# Substitutions in a minibinder against a Flavobacterium nuclear transport factor 2 family protein

The starting design is a 93-residue minibinder that sets its first strand and second helix against one patch of the target, while its short third helix and C-terminal tail reach into an adjoining, largely hydrophobic surface. The target is a nuclear transport factor 2 family protein from an unclassified Flavobacterium. All structures and binding outcomes here are predicted from models of the complex, and none is measured.

Target sequence: MNIKNKQLIKDVFTQVVESTVVDEKIIADFFHPKYQQNVDGVQLDYSGFIQHMKAQKGIISNITVNFRNIVAEDELVFTNHDVIVTKNDGTIIKIHVLGEFRIAEGKIISCDELTRLEQGAPEDHNIGSMTE

Starting design: SDAEAERVLEAMMAQMAERLSPEERRALEAQRDRLFDRVKNILEKLRANGGNGSLILPVEVAGKVLGAEITMRDGVATVEVRPYDLSLFRFPT

Structure prediction before any mutation:
């Protein structure tokens, strides 16, 4: 159902992406155990996605998602959205994202995203080496 | 609280030391004050979110990166350390 699937994606962005911590019980409500993602050619499975979010959220103070468009057809949901990240030091990162989400058994089973950094330093796109 | 942050920091540093040489352990100890502040920040975020959830604190020591996963459940914090893959720090998602 297109309306139900769009709402699932909106809810996951609110309850998972915009959350400042990772709660695995909540994530299990939204994501299929076989979940796999591809973001700009980098692939992660369910456990990798969990680890990714725990690390990412540990160095930011806020994350906000604004949808420009969201459309659904059958098991697919496509988003055109903006991500606004505030780092702990107060700097702002803005990223424009196009995403394809596939839903199976009422849960997200795959995600395929293309991203573009709109504001922030290039190293903010790859901030995993921030050890200052 | 400062006492909770000290307990988590001590557990974290002890686990990291198990993966490090004596020289690397000295480099870790040199970071203690900075790591204390970072642990406090994570605990504050977990408490602010209802006292449940998990975050990873990446710590670089002598060119190695270790990840300290700090988990809070019903207000009680624990920590687990393991080798860490920096490629997981992509924005967004």
């Amino acid at each position: 159902m297109n309306i139900k699937n769009k709402q699932l994606i909106k809810d996951v962005f609110t309850q998972v992406v915009e959350s400042t911590v990772v709660d695995e019980k909540i994530i299990a409500d939204f994501f299929h155990p076989k979940y796999q993602q591809n973001v700009d050619g980098v692939q992660l499975d369910y456990s990798g996605f969990i680890q990714h979010m725990k690390a990412q959220k540990g160095i930011i103070s806020n994350i906000t998602v604004n949808f420009r468009n969201i459309v659904a057809e059958d098991e697919l949901v496509f988003t055109n959205h903006d991500v606004i990240v505030t780092k702990n030091d107060g700097t702002i990162i803005k990223i424009h994202v196009l995403g394809e989400f596939r839903i199976a058994e009422g849960k997200i089973i795959s995600c395929d995203e293309l991203t573009r950094l709109e504001q922030g330093a290039p190293e903010d796109h790859n901030i995993g080496s921030m050890t200052e | 609280s400062d006492a909770e942050a000290e307990r988590v920091l001590e557990a974290m540093m002890a686990q990291m030391a198990e993966r490090l040489s004596p020289e690397e352990r000295r480099a870790l100890e040199a970071q203690r004050d900075r790591l204390f502040d970072r642990v406090k920040n994570i605990l504050e975020k977990l408490r602010a979110n209802g006292g449940n959830g998990s975050l990873i604190l990446p710590v670089e020591v002598a060119g190695k990166v270790l990840g300290a996963e700090i988990t809070m459940r019903d207000g009680v914090a624990t920590v687990e350390v393991r080798p860490y893959d920096l490629s997981l720090f992509r924005f967004p998602t």

The binder's first strand makes backbone hydrogen bonds with target V22 and K54. Binder L46 and N49, in the second helix, rest on target V21, and binder residues 88 to 93 gather around target H52, Q56 and nearby nonpolar side chains. Each mutant is made from and compared with the incumbent, the best design up to that point. Substitutions always refer to the binder.

Mutant 1. I56E alters a first-strand residue that packs against target Q51, K54 and A55 and shares a backbone hydrogen bond with that lysine. The mutant ranks worse, and the starting design remains the incumbent. No reliable pose emerges. Although a lysine is close by, a carboxylate is probably a poor replacement for a hydrocarbon side chain covering the target's helix.

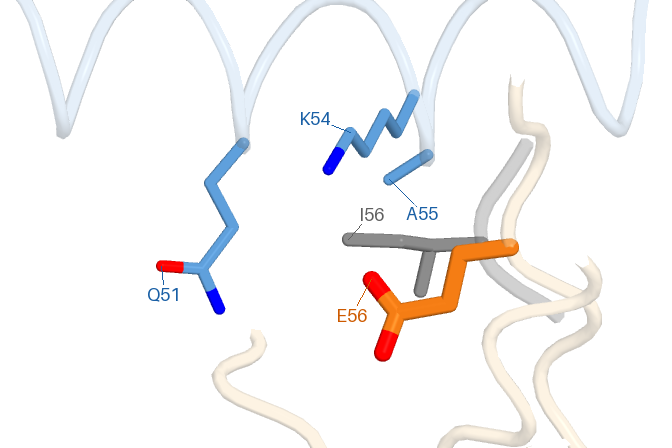
I56E beside target Q51, K54 and A55, with the old side chain in gray, the new one in orange and target residues in blue. Here and below, any dashes link polar atoms that lie close in one sampled model; the discussion ignores those that don't recur across predictions.

Mutant 2. S54R replaces a small first-strand residue that lies against target K54 and hydrogen bonds, backbone to backbone, with target V22. The calculation strongly disfavors it and cannot place the binder with confidence. Arginine is likely too large for a spot where the two backbones approach so closely.

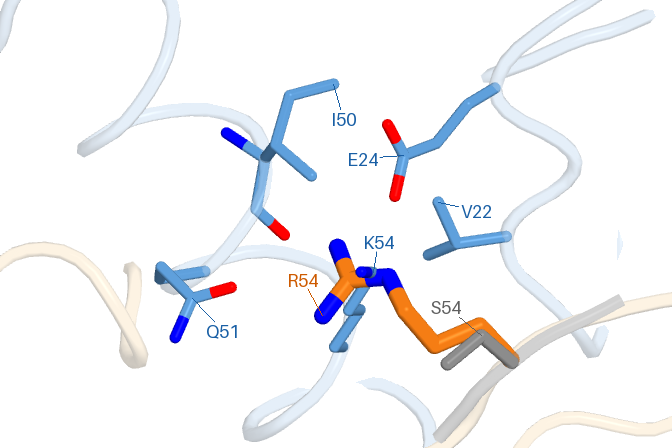
S54R overlaid on the incumbent's pose, near target V22, E24, Q51 and K54.

Mutant 3. L55F+F89W enlarges two hydrophobic residues: L55 in the first strand touches target V21, K57 and G58, and F89 in the third helix touches target A55, I59, I127 and G128. The pair is computed to be highly unfavorable. The model settles on no dependable complex. Either larger ring could crowd its site, but their effects cannot be separated.

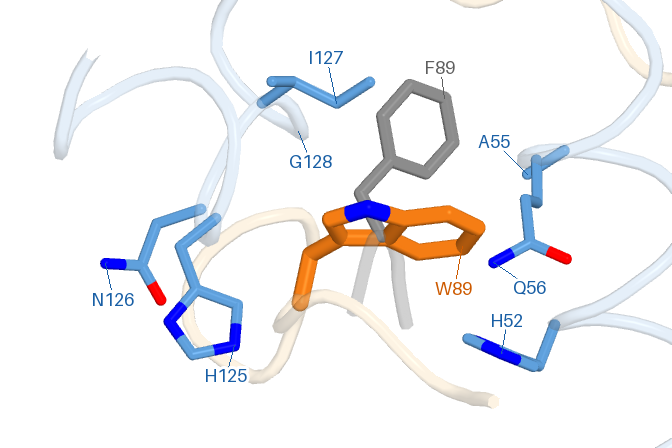
F89W overlaid on the incumbent's pose, near target H52, A55, Q56, I127 and G128.

Mutant 4. R34E+E69F changes two charged residues. R34, in the second helix, lies on target E132 and hydrogen bonds to its backbone; E69, in the second strand, forms a salt bridge with target K54 while sitting near the like-charged target E24. This mutant ranks far worse, and its placement is uncertain. Putting an acid beside target E132 and removing the salt bridge are both plausible causes.

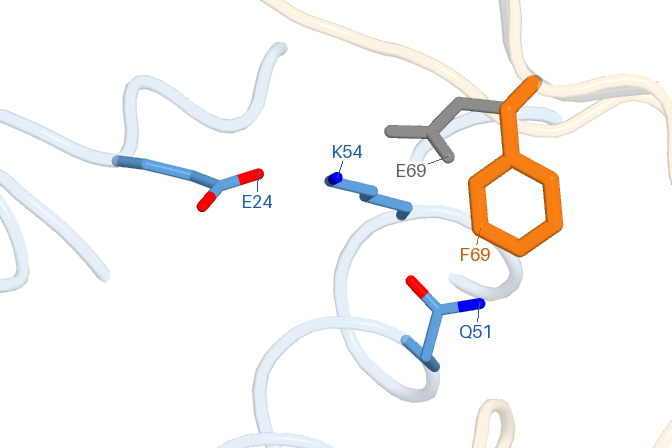
E69F overlaid on the incumbent's pose, near target E24, Q51 and K54.

Mutant 5. L55K puts a charge on the strand residue that packs against target V21, K57 and G58. It is disfavored by the calculation. The lysine still touches target V21 and K57 and adds hydrogen bonds to the backbone of target T20 and K57, but binder K45 loses its own bonds to the backbone of target K57 and I60. The new lysine may compete with K45 while fitting the nonpolar surface less well than leucine.

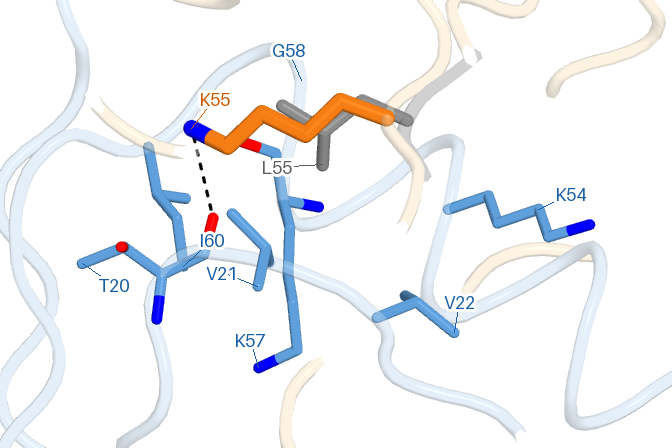
L55K among target T20, V21, K57, G58 and I60.

Mutant 6. I56L swaps isomers at the strand position facing target Q51, K54 and A55. The ranking is essentially unchanged, so isoleucine stays. Leucine keeps the backbone bond and the packing on target K54 and A55, though not on Q51. Together with I56E, this suggests that nonpolar character matters more here than exact branching.

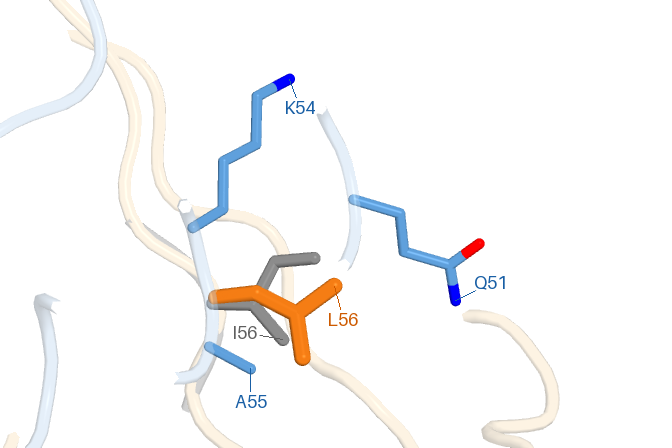
I56L beside target Q51, K54 and A55.

Mutant 7. E69Y, on its own, replaces the glutamate that pairs with target K54 and neighbors target E24. The substitution is computed to be very unfavorable and leaves no trustworthy pose. The salt bridge appears to be worth more than relief from the nearby negative charge, although the bulk of the ring may also contribute.

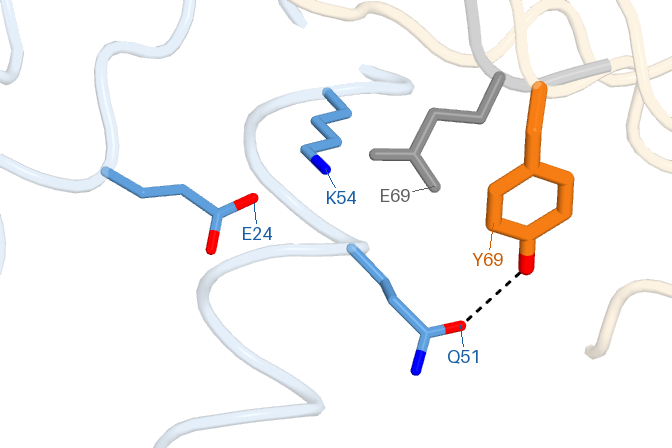
E69Y beside target E24, Q51 and K54.

Mutant 8. S54Y+E69K changes two residues that both touch target K54: the serine bonded to the target V22 backbone and the glutamate of the salt bridge. The calculation disfavors the combination by a wide margin, and the binder finds no well-defined position. Crowding at binder position 54 and repulsion between lysines would each fit earlier results, but neither is isolated here.

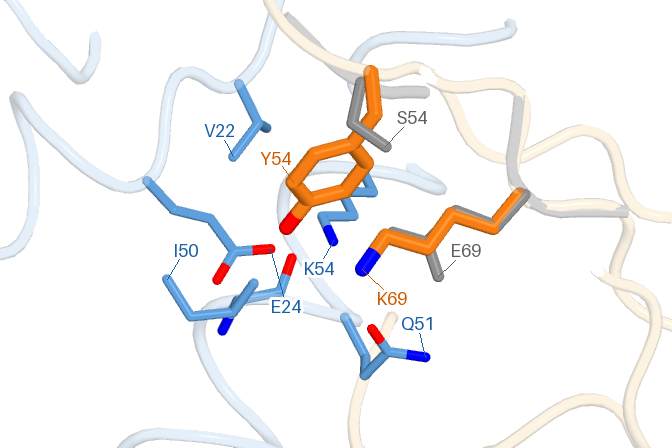
S54Y+E69K overlaid on the incumbent's pose, near target V22, E24, Q51 and K54.

Mutant 9. S54A removes the hydroxyl from the serine that meets target V22 and K54. The mutant ranks better and becomes the incumbent. Alanine preserves the backbone bond and the packing, while binder P92 in the tail loses contact with target V83, V97 and T115. The contacts do not explain the gain; a methyl group may simply suit this tight spot better than a polar side chain.

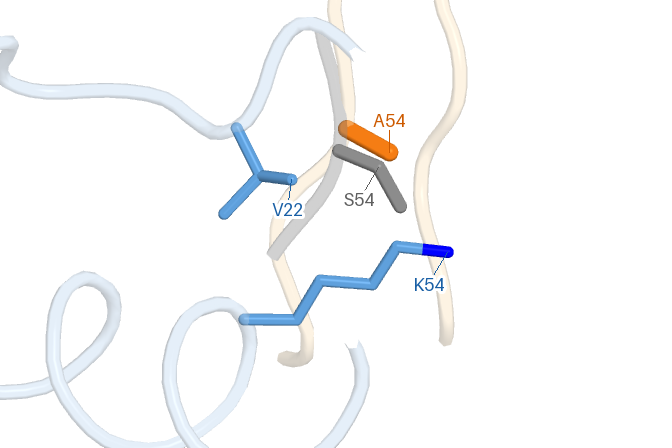
S54A beside target V22 and K54.

Mutant 10. A54F places an aromatic ring at the same position, where alanine now bonds to the target V22 backbone and touches target K54. It ranks much worse, with no credible complex. Every large residue tried here accompanies a steep decline, whether charged, polar or nonpolar, which points to size as the constraint.

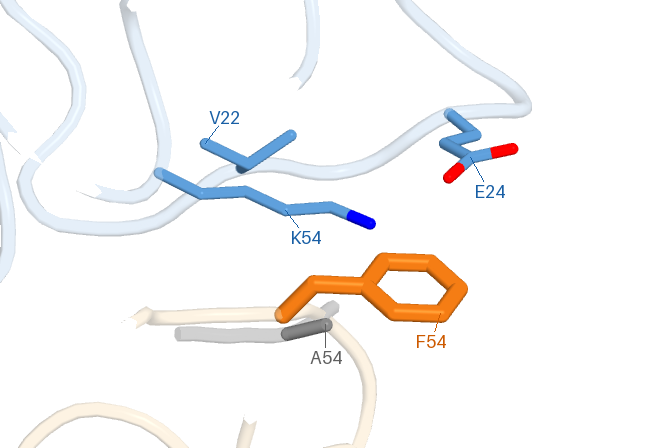
A54F near target V22, E24 and K54.

Mutant 11. L88I+F91I alters the third helix and tail. In the incumbent's model, L88 only grazes target A55, and F91 is in marginal contact with target H52 and N126. The pair is computed to be neutral and is not kept. Binder I88 packs on target L44 and makes a backbone hydrogen bond to target H52, while binder I91 reaches target I95, H125 and I127. The region seems to accept more than one hydrophobic arrangement.

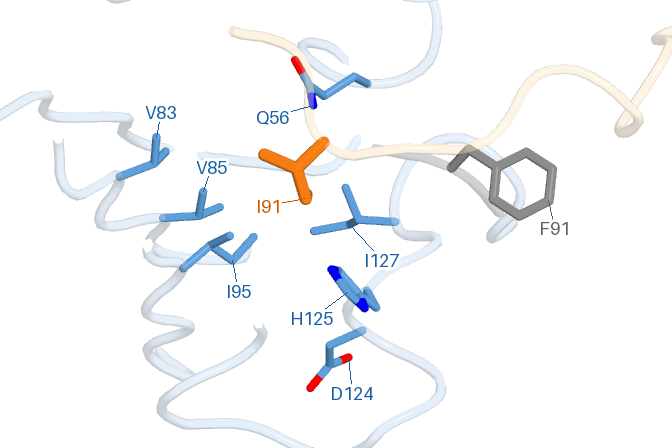
F91I, with the incumbent overlaid on the mutant's pose, near target Q56, I95, H125 and I127.

Mutant 12. P58L replaces a first-strand proline that scarcely reaches target I59. The calculation favors it, and it joins S54A in the incumbent. Leucine packs on target A55 and M130, and binder I56 regains contact with target Q51 and A55. The longer side chain probably fills a nonpolar gap, and removing proline may also make the strand more regular.

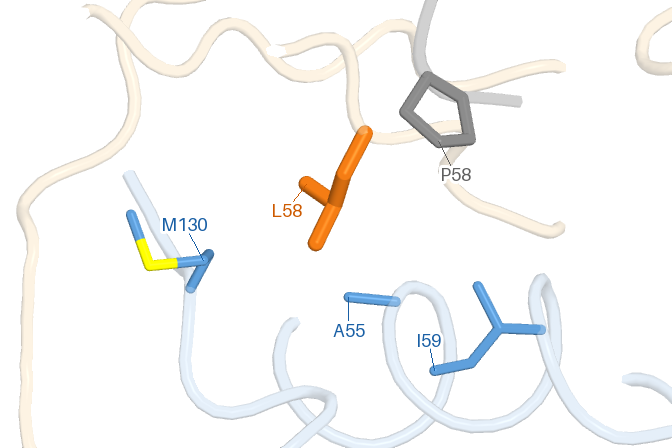
P58L near target A55, I59 and M130.

Mutant 13. F89M gives a flexible side chain to the third-helix position that now rests on target H52 and M130. The mutant ranks level with the incumbent, which keeps phenylalanine. Methionine touches the same target residues, and binder Y84 gains a hydrogen bond to the target Q51 backbone. An aromatic ring is apparently not required.

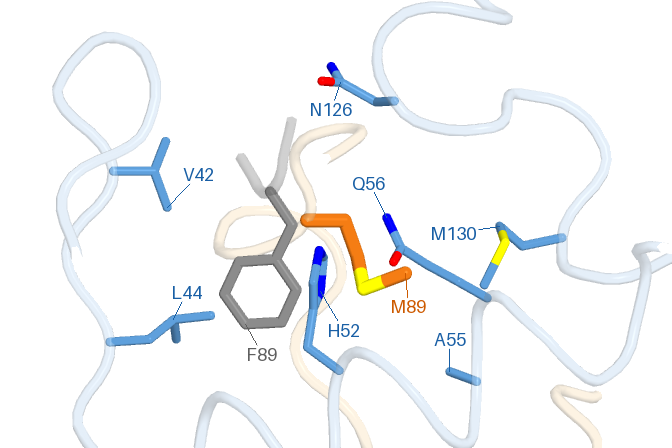
F89M near target H52, A55, Q56 and M130.

Mutant 14. F89L tests a shorter, branched residue in place of the ring lying on target H52 and M130. The calculation shows no clear preference, and the incumbent stands. Leucine packs on target H52 and I127. Binder Y84 gains contact with target Q51, while binder T93 loses its hydrogen bond to target E113. Leucine, like methionine, seems to supply enough nonpolar surface.

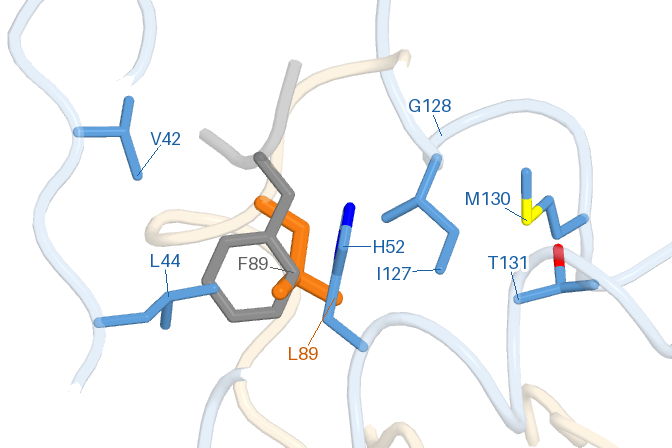
F89L near target H52, I127, G128 and M130.

Mutant 15. Q15K+A62E introduces charges in the first helix and in the loop after the first strand, at positions with no consistent target contact. The pair is computed to be favorable, and both are carried forward. Neither new residue engages the target steadily, although binder R90 shifts from target H125 toward V42 and Q56. Any benefit is presumably indirect, and it cannot be assigned to either substitution.

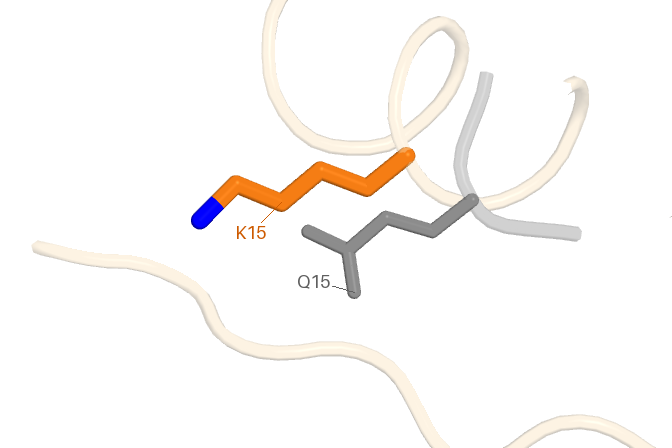
Q15K, with no target residue close enough to be drawn.

Mutant 16. R38K shortens a basic second-helix residue that lies against target E132. The result is a near tie, and arginine is retained. Lysine makes only glancing contact with that glutamate, while binder L58 picks up target T131. Close packing on the target's last residue seems to matter little, at least when the positive charge is preserved.

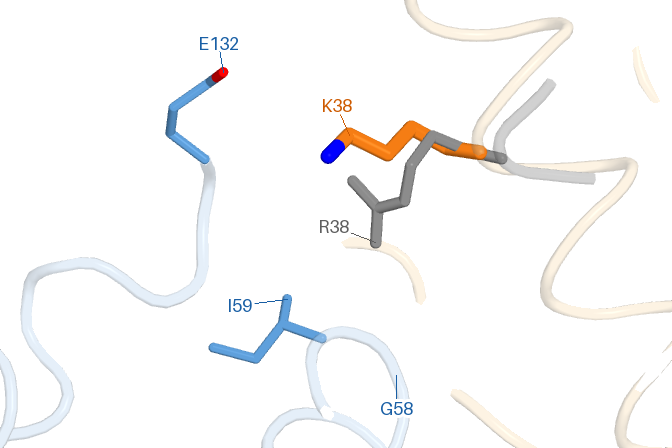
R38K near target G58, I59 and E132.

Mutant 17. R90Y replaces a third-helix arginine that packs on target V42, hydrogen bonds to target N126 and makes backbone hydrogen bonds with target H52 and Q56. The mutant ranks better and takes over as the incumbent. Tyrosine packs on target V42 and N126 without those bonds. Elsewhere, binder E60 and V65 settle on target M130, and binder L88 leaves target L44. A neutral ring may suit this partly nonpolar surface better than a charge, though the surrounding rearrangement could also contribute.

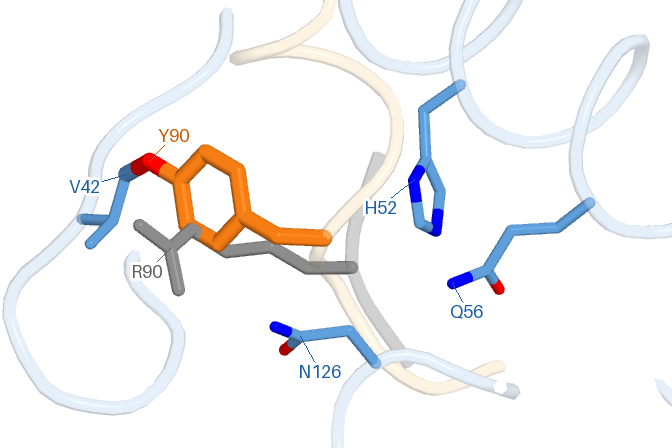
R90Y among target V42, H52, Q56 and N126.

Mutant 18. F89Y adds a hydroxyl to the ring that now touches target A55, Q56, S129 and M130, with a backbone hydrogen bond to Q56. The substitution is computed to be unfavorable, so phenylalanine stays. Tyrosine packs only on target H52 and A55, and binder E60 and V65 lose target M130. Since methionine and leucine are tolerated in an earlier incumbent, the added polarity or length is the likely problem.

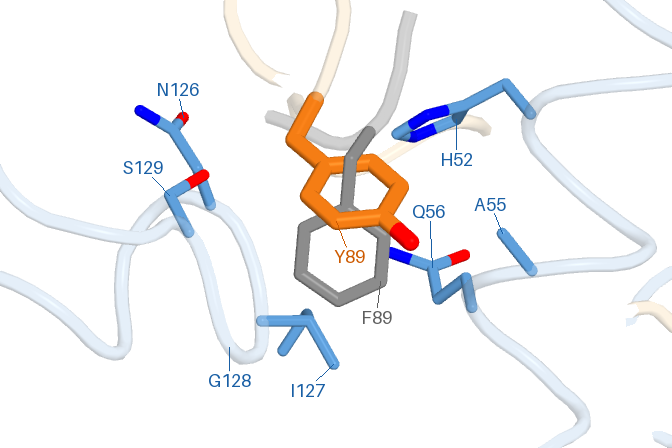
F89Y near target H52, A55, Q56, I127 and S129.

The best design overall is mutant 17, which carries Q15K+S54A+P58L+A62E+R90Y. It ranks far better than the starting design, and its interface is predicted with confidence.

Final design: SDAEAERVLEAMMAKMAERLSPEERRALEAQRDRLFDRVKNILEKLRANGGNGALILLVEVEGKVLGAEITMRDGVATVEVRPYDLSLFYFPT

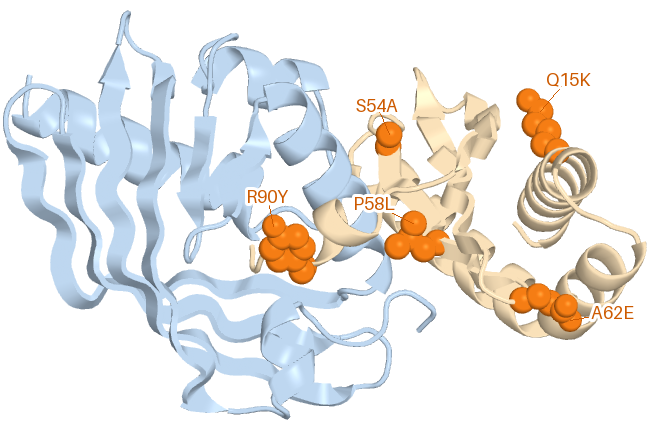
The final complex, with the target in pale blue, the binder in pale orange and side chains that differ from the start as orange spheres.

For this target, the predictions favor a binder strand held close against target V22 and K54 by backbone hydrogen bonds. Binder position 54 should be small, with alanine preferred to serine and large residues avoided. Nonpolar side chains are favored along the rest of the strand: leucine at 55 over target V21, isoleucine or leucine at 56 over target K54 and A55, and leucine at 58 between target A55 and M130. Lysine at 55 and glutamate at 56 are disfavored. Binder E69 is best kept as the salt-bridge partner of target K54, since every mutant lacking it ranks far worse.

In the third helix, the predictions favor phenylalanine, methionine or leucine at binder position 89, rather than tyrosine, and tyrosine over arginine at 90, against target V42 and N126. The modeled contacts of this helix and the tail shift between designs, so they support a generally hydrophobic surface more firmly than any exact pairing. The charges at binder positions 15 and 62 are favored as a pair, for reasons the interface does not reveal.